Fitting a nanobody to a DUF1499 domain-containing protein from Balneolaceae

How does a binder cover a surface that is oily in one place and charged in the next? This site on a DUF1499 domain-containing protein from Balneolaceae sets loops bearing aliphatic and aromatic side chains beside an arginine-rich helix. Burying nonpolar groups is generally favorable, whereas polar groups that lose their water need new partners.

Target sequence: MTSSKVKHPLPPCPKTPNCIRTSETFEAGLEKVYESFTHVFDEEAHEWEVIDPKRIELHAVYRIPVFGWKDDVDVIMEESGGSTTVYIRSASREGAYDLGVNKRRANRILKKVTEAISE

Starting nanobody sequence: EVQLVESGGGVVQPGGSLRLSCAASGFTFNDYVMYWYRQAAGIERELIASINSEGSTAYVDSVKGRFTISRDNSENTMYLQMNSLRAEDTGLYYCAALPEELIDLEGAEGNLYWGQGTLVTVSS

Predicted starting complex, target first:
């Protein structure tokens, strides 16, 4: 049983709207969730890498081409039983405002993973 | 056919105001992030203001506090209110549009739609 009391392992967001930090539990094993995330990053990210394969920690850089801005997406995955909890943080490197991009991006990534797992 | 038609440019004295409009057609306006760019003679176009589908805005420092971008989704129109105009604001002002879903994806710049521009001249 996953608990909402588990402390989020990624840093808290500042109060500015250009950062989102959230989590979602998927009814799938770690390998399937991991593969789904890497596929999304392969399609969307400017670059990405595995930070720690033992923790299943990923880091992706997204670009906002019109502005030349870069945003960081950090992901940590934890398996418990037959489920995997994903912790995700999407944040702009600079400024205070992001035209809602970080929130929209986090939701898009999680939605794409949900869809991939259901196939 | 996608069209962006700017209007409202003209000649104004320093310290004056102008309001630019961009009438959009040929796409679902509510799905697009909208931009104002400007181009002075001999210089590359520069982004000056942006507004997402929900009204969130961003500005470059040189226009903050003087220019206000807005949109009316029911009229498919974007606006730029320009106050406290300076000679350095002289140039062609372009409306641009991008599907909001593309804003953070590689190649996004190649999907911009552009208007024809409206001329703003600030002279004493």

Every structure and outcome here is a computed prediction, and none rests on a binding measurement. Residues are numbered sequentially along each chain, with no antibody numbering scheme.

In the starting model, the nanobody's Y35, L47 and L112 lie against the target's V66 and F67 patch, while its CDR2 loop meets target L99. Acidic residues in its CDR3 loop pair with target R63, R104, R105 and R108. Each round makes one or more swaps in the current lead, the best design so far.

What happens when CDR3 takes E100Y and L112F together? Predicted binding is improved, and this design becomes the current lead. E100 forms a salt bridge with target R104. Tyrosine gives that up but still rests against the arginine, and it adds a hydrogen bond to the backbone of target L99. F112 covers target V66, as the leucine does. Nearby, target F67 loses nanobody Y35 and gains S50 and A58. The backbone bond is a plausible benefit, but neither swap can be credited alone.

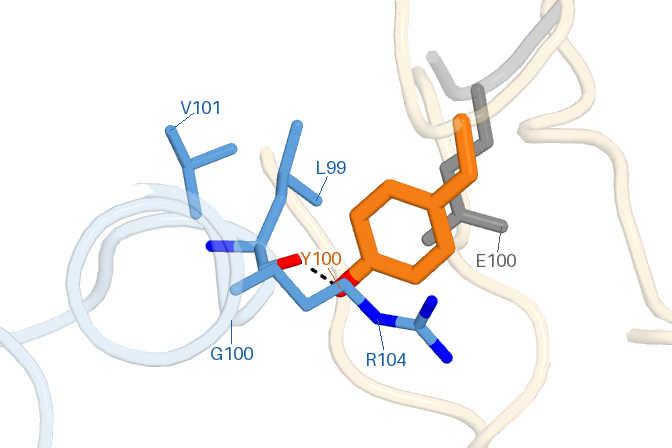
E100Y beside target L99, V101 and R104, with the old side chain in gray, the new one in orange and target residues in blue. Here and below, any dashes link polar atoms that lie close in one sampled model; a bond that most other predictions lack is treated as absent in the text.

How does I103E, also in CDR3, fare? It scores far below the current lead and is dropped. Like isoleucine, the glutamate touches target V101, and it adds a salt bridge to R104. However, nanobody N52 no longer packs against target L99, and Y100 loses its backbone hydrogen bond. Placing a charge against valine and disturbing the neighboring loop probably costs more than the ion pair returns.

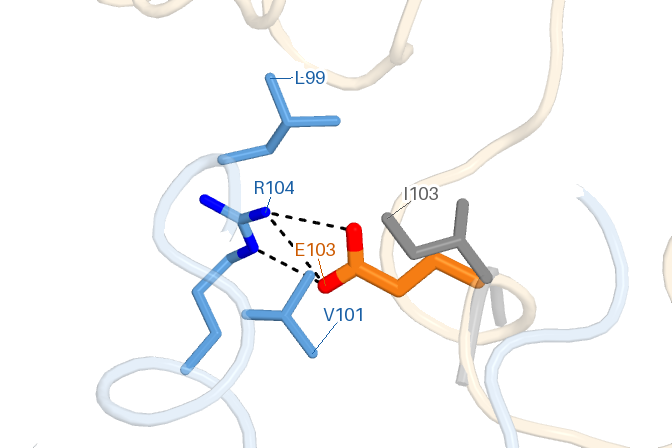
I103E with target L99, V101 and R104.

What follows from pairing P99D with Y100E in CDR3? Predicted binding is reduced, so the current lead stands. Neither proline nor aspartate at nanobody position 99 keeps a steady contact with the target. Glutamate at 100 recovers the salt bridge to target R104 at the expense of the bond to L99, and nanobody S50 leaves target F67. This fits a preference for tyrosine, although removing proline may also loosen CDR3.

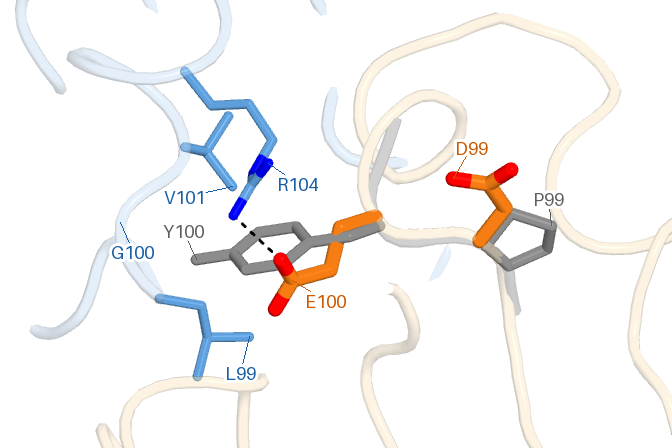
Y100E and P99D near target L99, G100, V101 and R104.

What does Y35I do in CDR1? The variant scores below the current lead and is set aside. Tyrosine reaches target V66, while the shorter isoleucine finds no lasting partner. Nanobody I103 picks up target I64 and F67, but A58 loses F67. The ring's reach seems useful at this nonpolar patch.

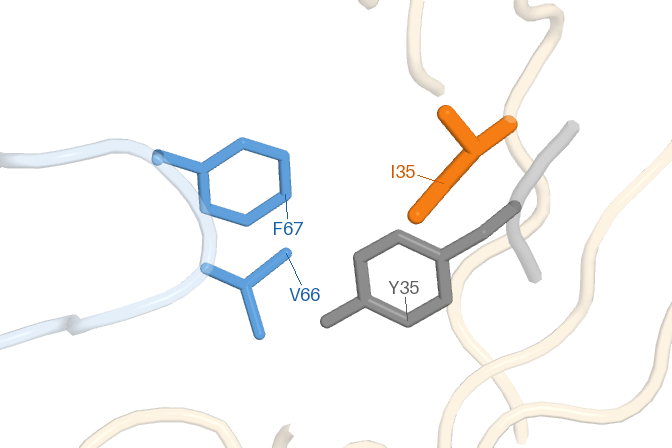
Y35I with target V66 and F67.

Suppose S50I in CDR2 accompanies Y100T in CDR3: what is the result? Predicted binding is reduced, and neither swap is kept. Isoleucine touches the same target residues as serine, F67 and L99, while nanobody A58 slips off F67. Threonine stays against target R104 but lacks tyrosine's hydrogen bond to the L99 backbone. That loss is again a suspect, though crowding by I50 could contribute.

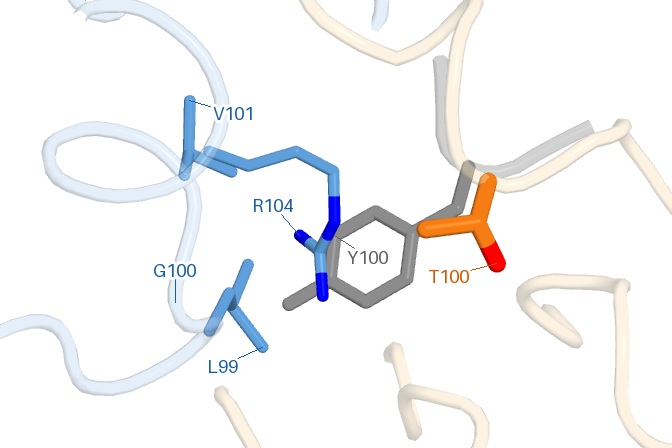
Y100T beside target L99, G100, V101 and R104.

How does the design respond to A58I in CDR2? It scores above the current lead and takes its place. Alanine already touches target F67, W69 and L99, and isoleucine keeps these while extending to Y97. The larger hydrocarbon probably fills this nonpolar surface more fully, even though contacts lapse between nanobody L47 and target V66, and between nanobody S50 and target F67.

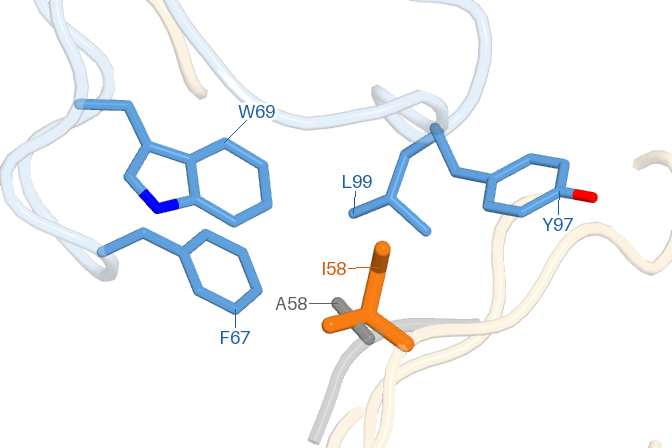
A58I among target F67, W69, Y97 and L99.

What comes of E101W with E109S in CDR3? Predicted binding is reduced, and the pair is discarded. E101 has a backbone hydrogen bond with target R108, which tryptophan only grazes. E109 lies against target P65 and V66, which serine hardly reaches. Nanobody S53 and E54 gain polar contacts with target R104, but Y100 loses its bond to L99. The losses appear to outweigh the gains, and either swap could be responsible.

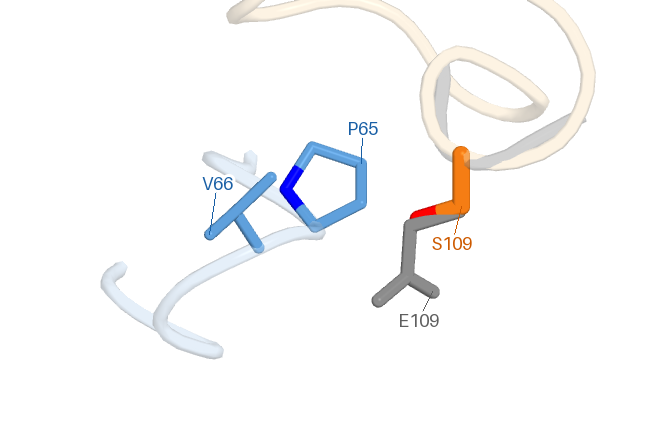
E109S next to target P65 and V66.

What is the effect of T57V in CDR2? Predicted binding is essentially unchanged, and the current lead keeps its threonine. The side chains are similar in shape, and each only brushes target L99. Exchanging a hydroxyl for a methyl apparently matters little at this fringe of the interface.

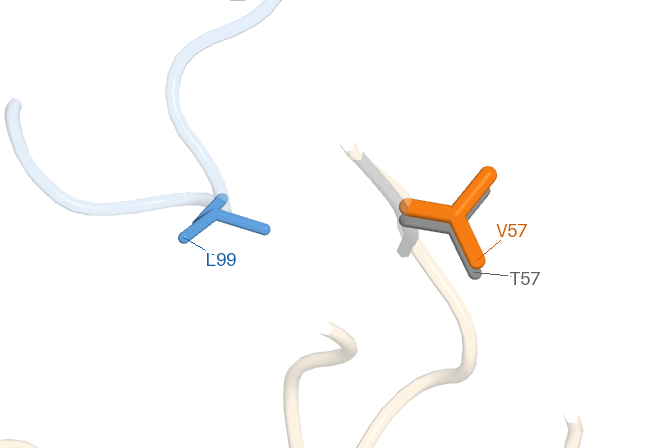
T57V with target L99.

Where does D104P in CDR3 leave the design? It scores far below the current lead and is not retained. Aspartate sits against target V101 and R105 and forms salt bridges with R105 and R108. With proline, the model cannot place the nanobody reliably, so there are no new contacts to interpret. Proline removes the charge and constrains the backbone, and either could do harm.

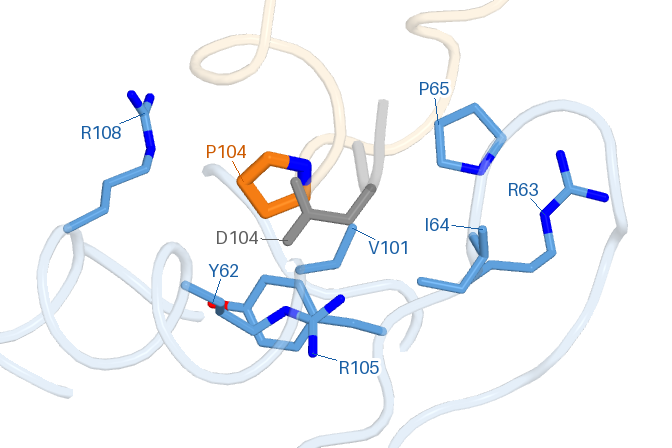
D104P with target residues including Y62, V101, R105 and R108.

What if Y35L in CDR1 is combined with D104Q in CDR3? Predicted binding is greatly reduced, leaving the current lead in place. Leucine makes only glancing contact with target V66, where tyrosine packs. Glutamine hydrogen-bonds to target R105 and touches Y62, but cannot form aspartate's salt bridges. Other CDR3 contacts with target E44, P65 and R108 also disappear. Lost charge is a likely cause, though this round cannot separate the swaps.

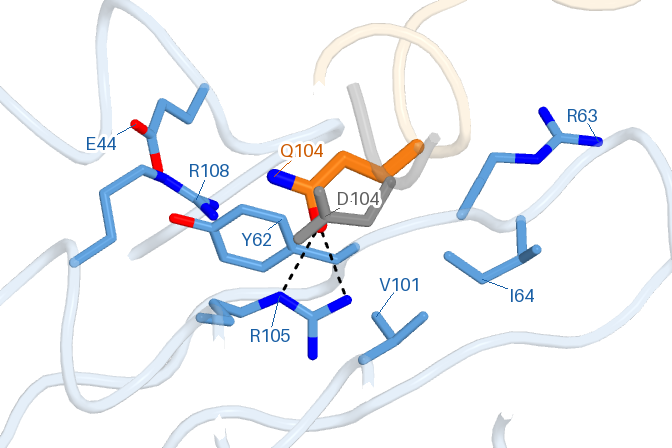
D104Q with target residues including E44, Y62, R105 and R108.

How does S56G in CDR2 compare? It scores above the current lead and is carried forward. Serine skims target L99, and glycine skims both Y97 and L99, so direct contact explains little. Elsewhere, nanobody N52 gains a hydrogen bond to target Y97, while E101 loses its backbone bond with target R108. Glycine's flexibility may let CDR2 settle with N52 better placed.

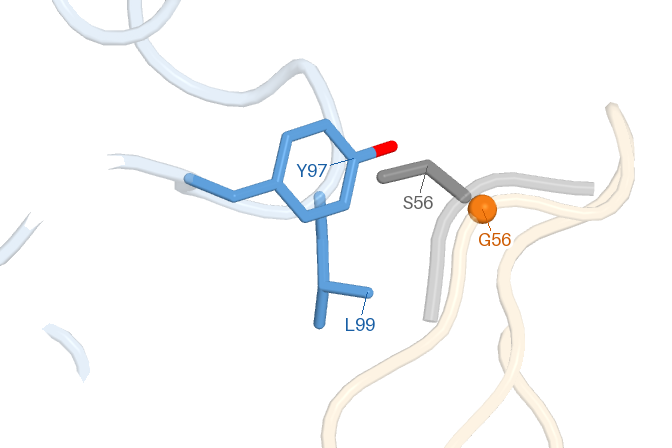
S56G near target Y97 and L99.

What does L105Y bring to CDR3? Predicted binding is reduced, and leucine stays. Leucine rests against target E44, whereas tyrosine leaves that contact and only brushes R63 and P65. Nanobody I103 gains target I64, evidently without making up the difference. The larger, rigid ring may not fit where leucine sits.

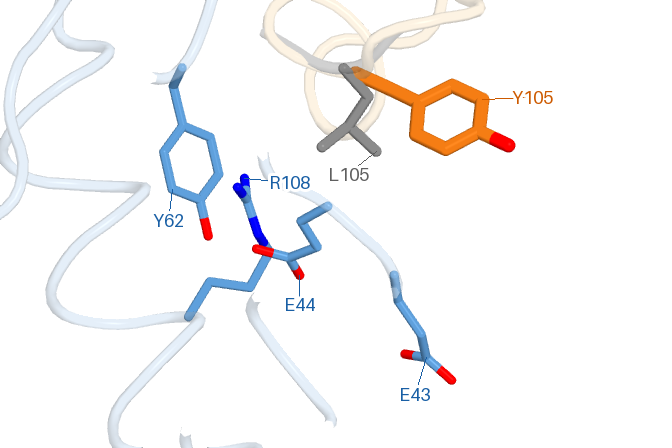
L105Y with target E43, E44, Y62 and R108.

How does N52R in CDR2 turn out? It scores far below the current lead and is rejected. Asparagine hydrogen-bonds to target Y97 and the L99 backbone, while arginine merely leans on L99. Nanobody Y100 also loses its bond to that backbone, and D104 comes away from target V101. A new salt bridge from nanobody E101 to target R108 does not compensate. The short amide seems to have a geometry that long, charged arginine cannot copy.

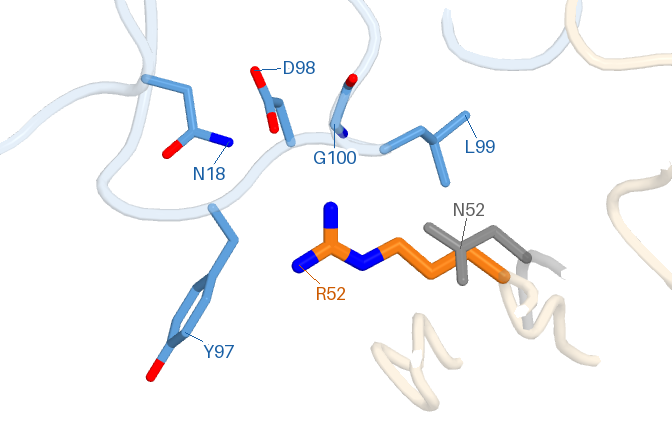
N52R beside target residues including Y97, D98 and L99.

What does D104Q do on its own? Predicted binding is sharply reduced, so aspartate remains. Glutamine again trades the salt bridges to target R105 and R108 for a hydrogen bond to R105 and contact with Y62. This swap therefore suffices for a large loss without Y35L. Taken with the proline result, it suggests that these arginines favor a compact, negatively charged partner.

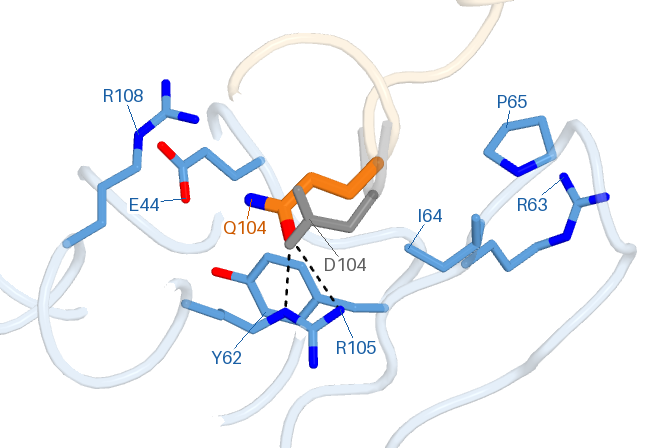
D104Q near target residues including Y62, R63, R105 and R108.

What happens with N52F in CDR2? The design scores far below the current lead, which keeps asparagine. Phenylalanine still touches target L99, but its ring cannot make the hydrogen bonds to Y97 and the L99 backbone. Nanobody I58 also loses target Y97, Y100 loses its backbone bond, and I103 leaves target V101. Since a charged and a nonpolar replacement both fare badly, this position probably needs small size and well-aimed hydrogen bonds.

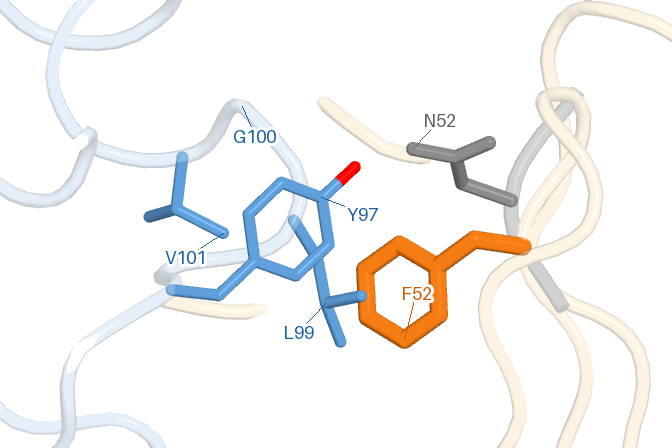
N52F with target Y97, L99, G100 and V101.

The best design overall carries S56G, A58I, E100Y and L112F. It scores far above the starting nanobody, and its interface is predicted with confidence.

Final sequence: EVQLVESGGGVVQPGGSLRLSCAASGFTFNDYVMYWYRQAAGIERELIASINSEGGTIYVDSVKGRFTISRDNSENTMYLQMNSLRAEDTGLYYCAALPYELIDLEGAEGNFYWGQGTLVTVSS

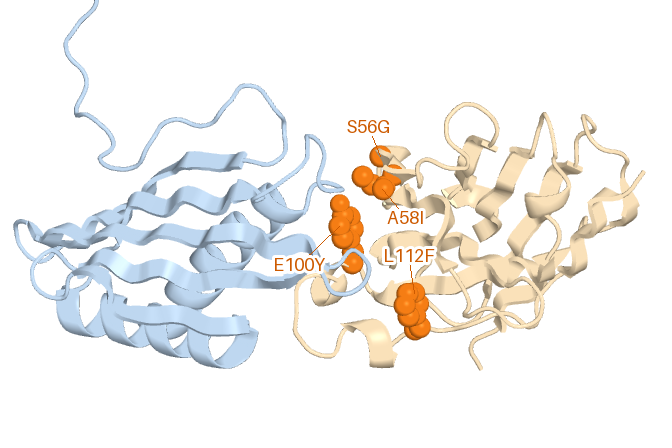
The final complex, with the target in pale blue, the nanobody in pale orange and side chains that differ from the start as orange spheres.

What, then, does this target want from a binder? The predictions favor aspartate at nanobody position 104, facing target R105 and R108, and asparagine at 52, bonding to target Y97 and the L99 backbone. Around them they favor isoleucine at 58 against target F67, W69, Y97 and L99, glycine at 56, and nonpolar isoleucine at 103 against target V101. Tyrosine at 35 and leucine at 105 are preferred to the alternatives tried. Tyrosine at 100 and phenylalanine at 112 are favored as a pair, while position 57 accepts threonine or valine.

The predictions argue against bulky residues at 52, removing the charge at 104, adding one at 103, and shortening the side chain at 35. Even beside this arginine-rich helix, an extra salt bridge appears to be a poor trade when it comes at the cost of hydrogen bonding to the target's L99 loop.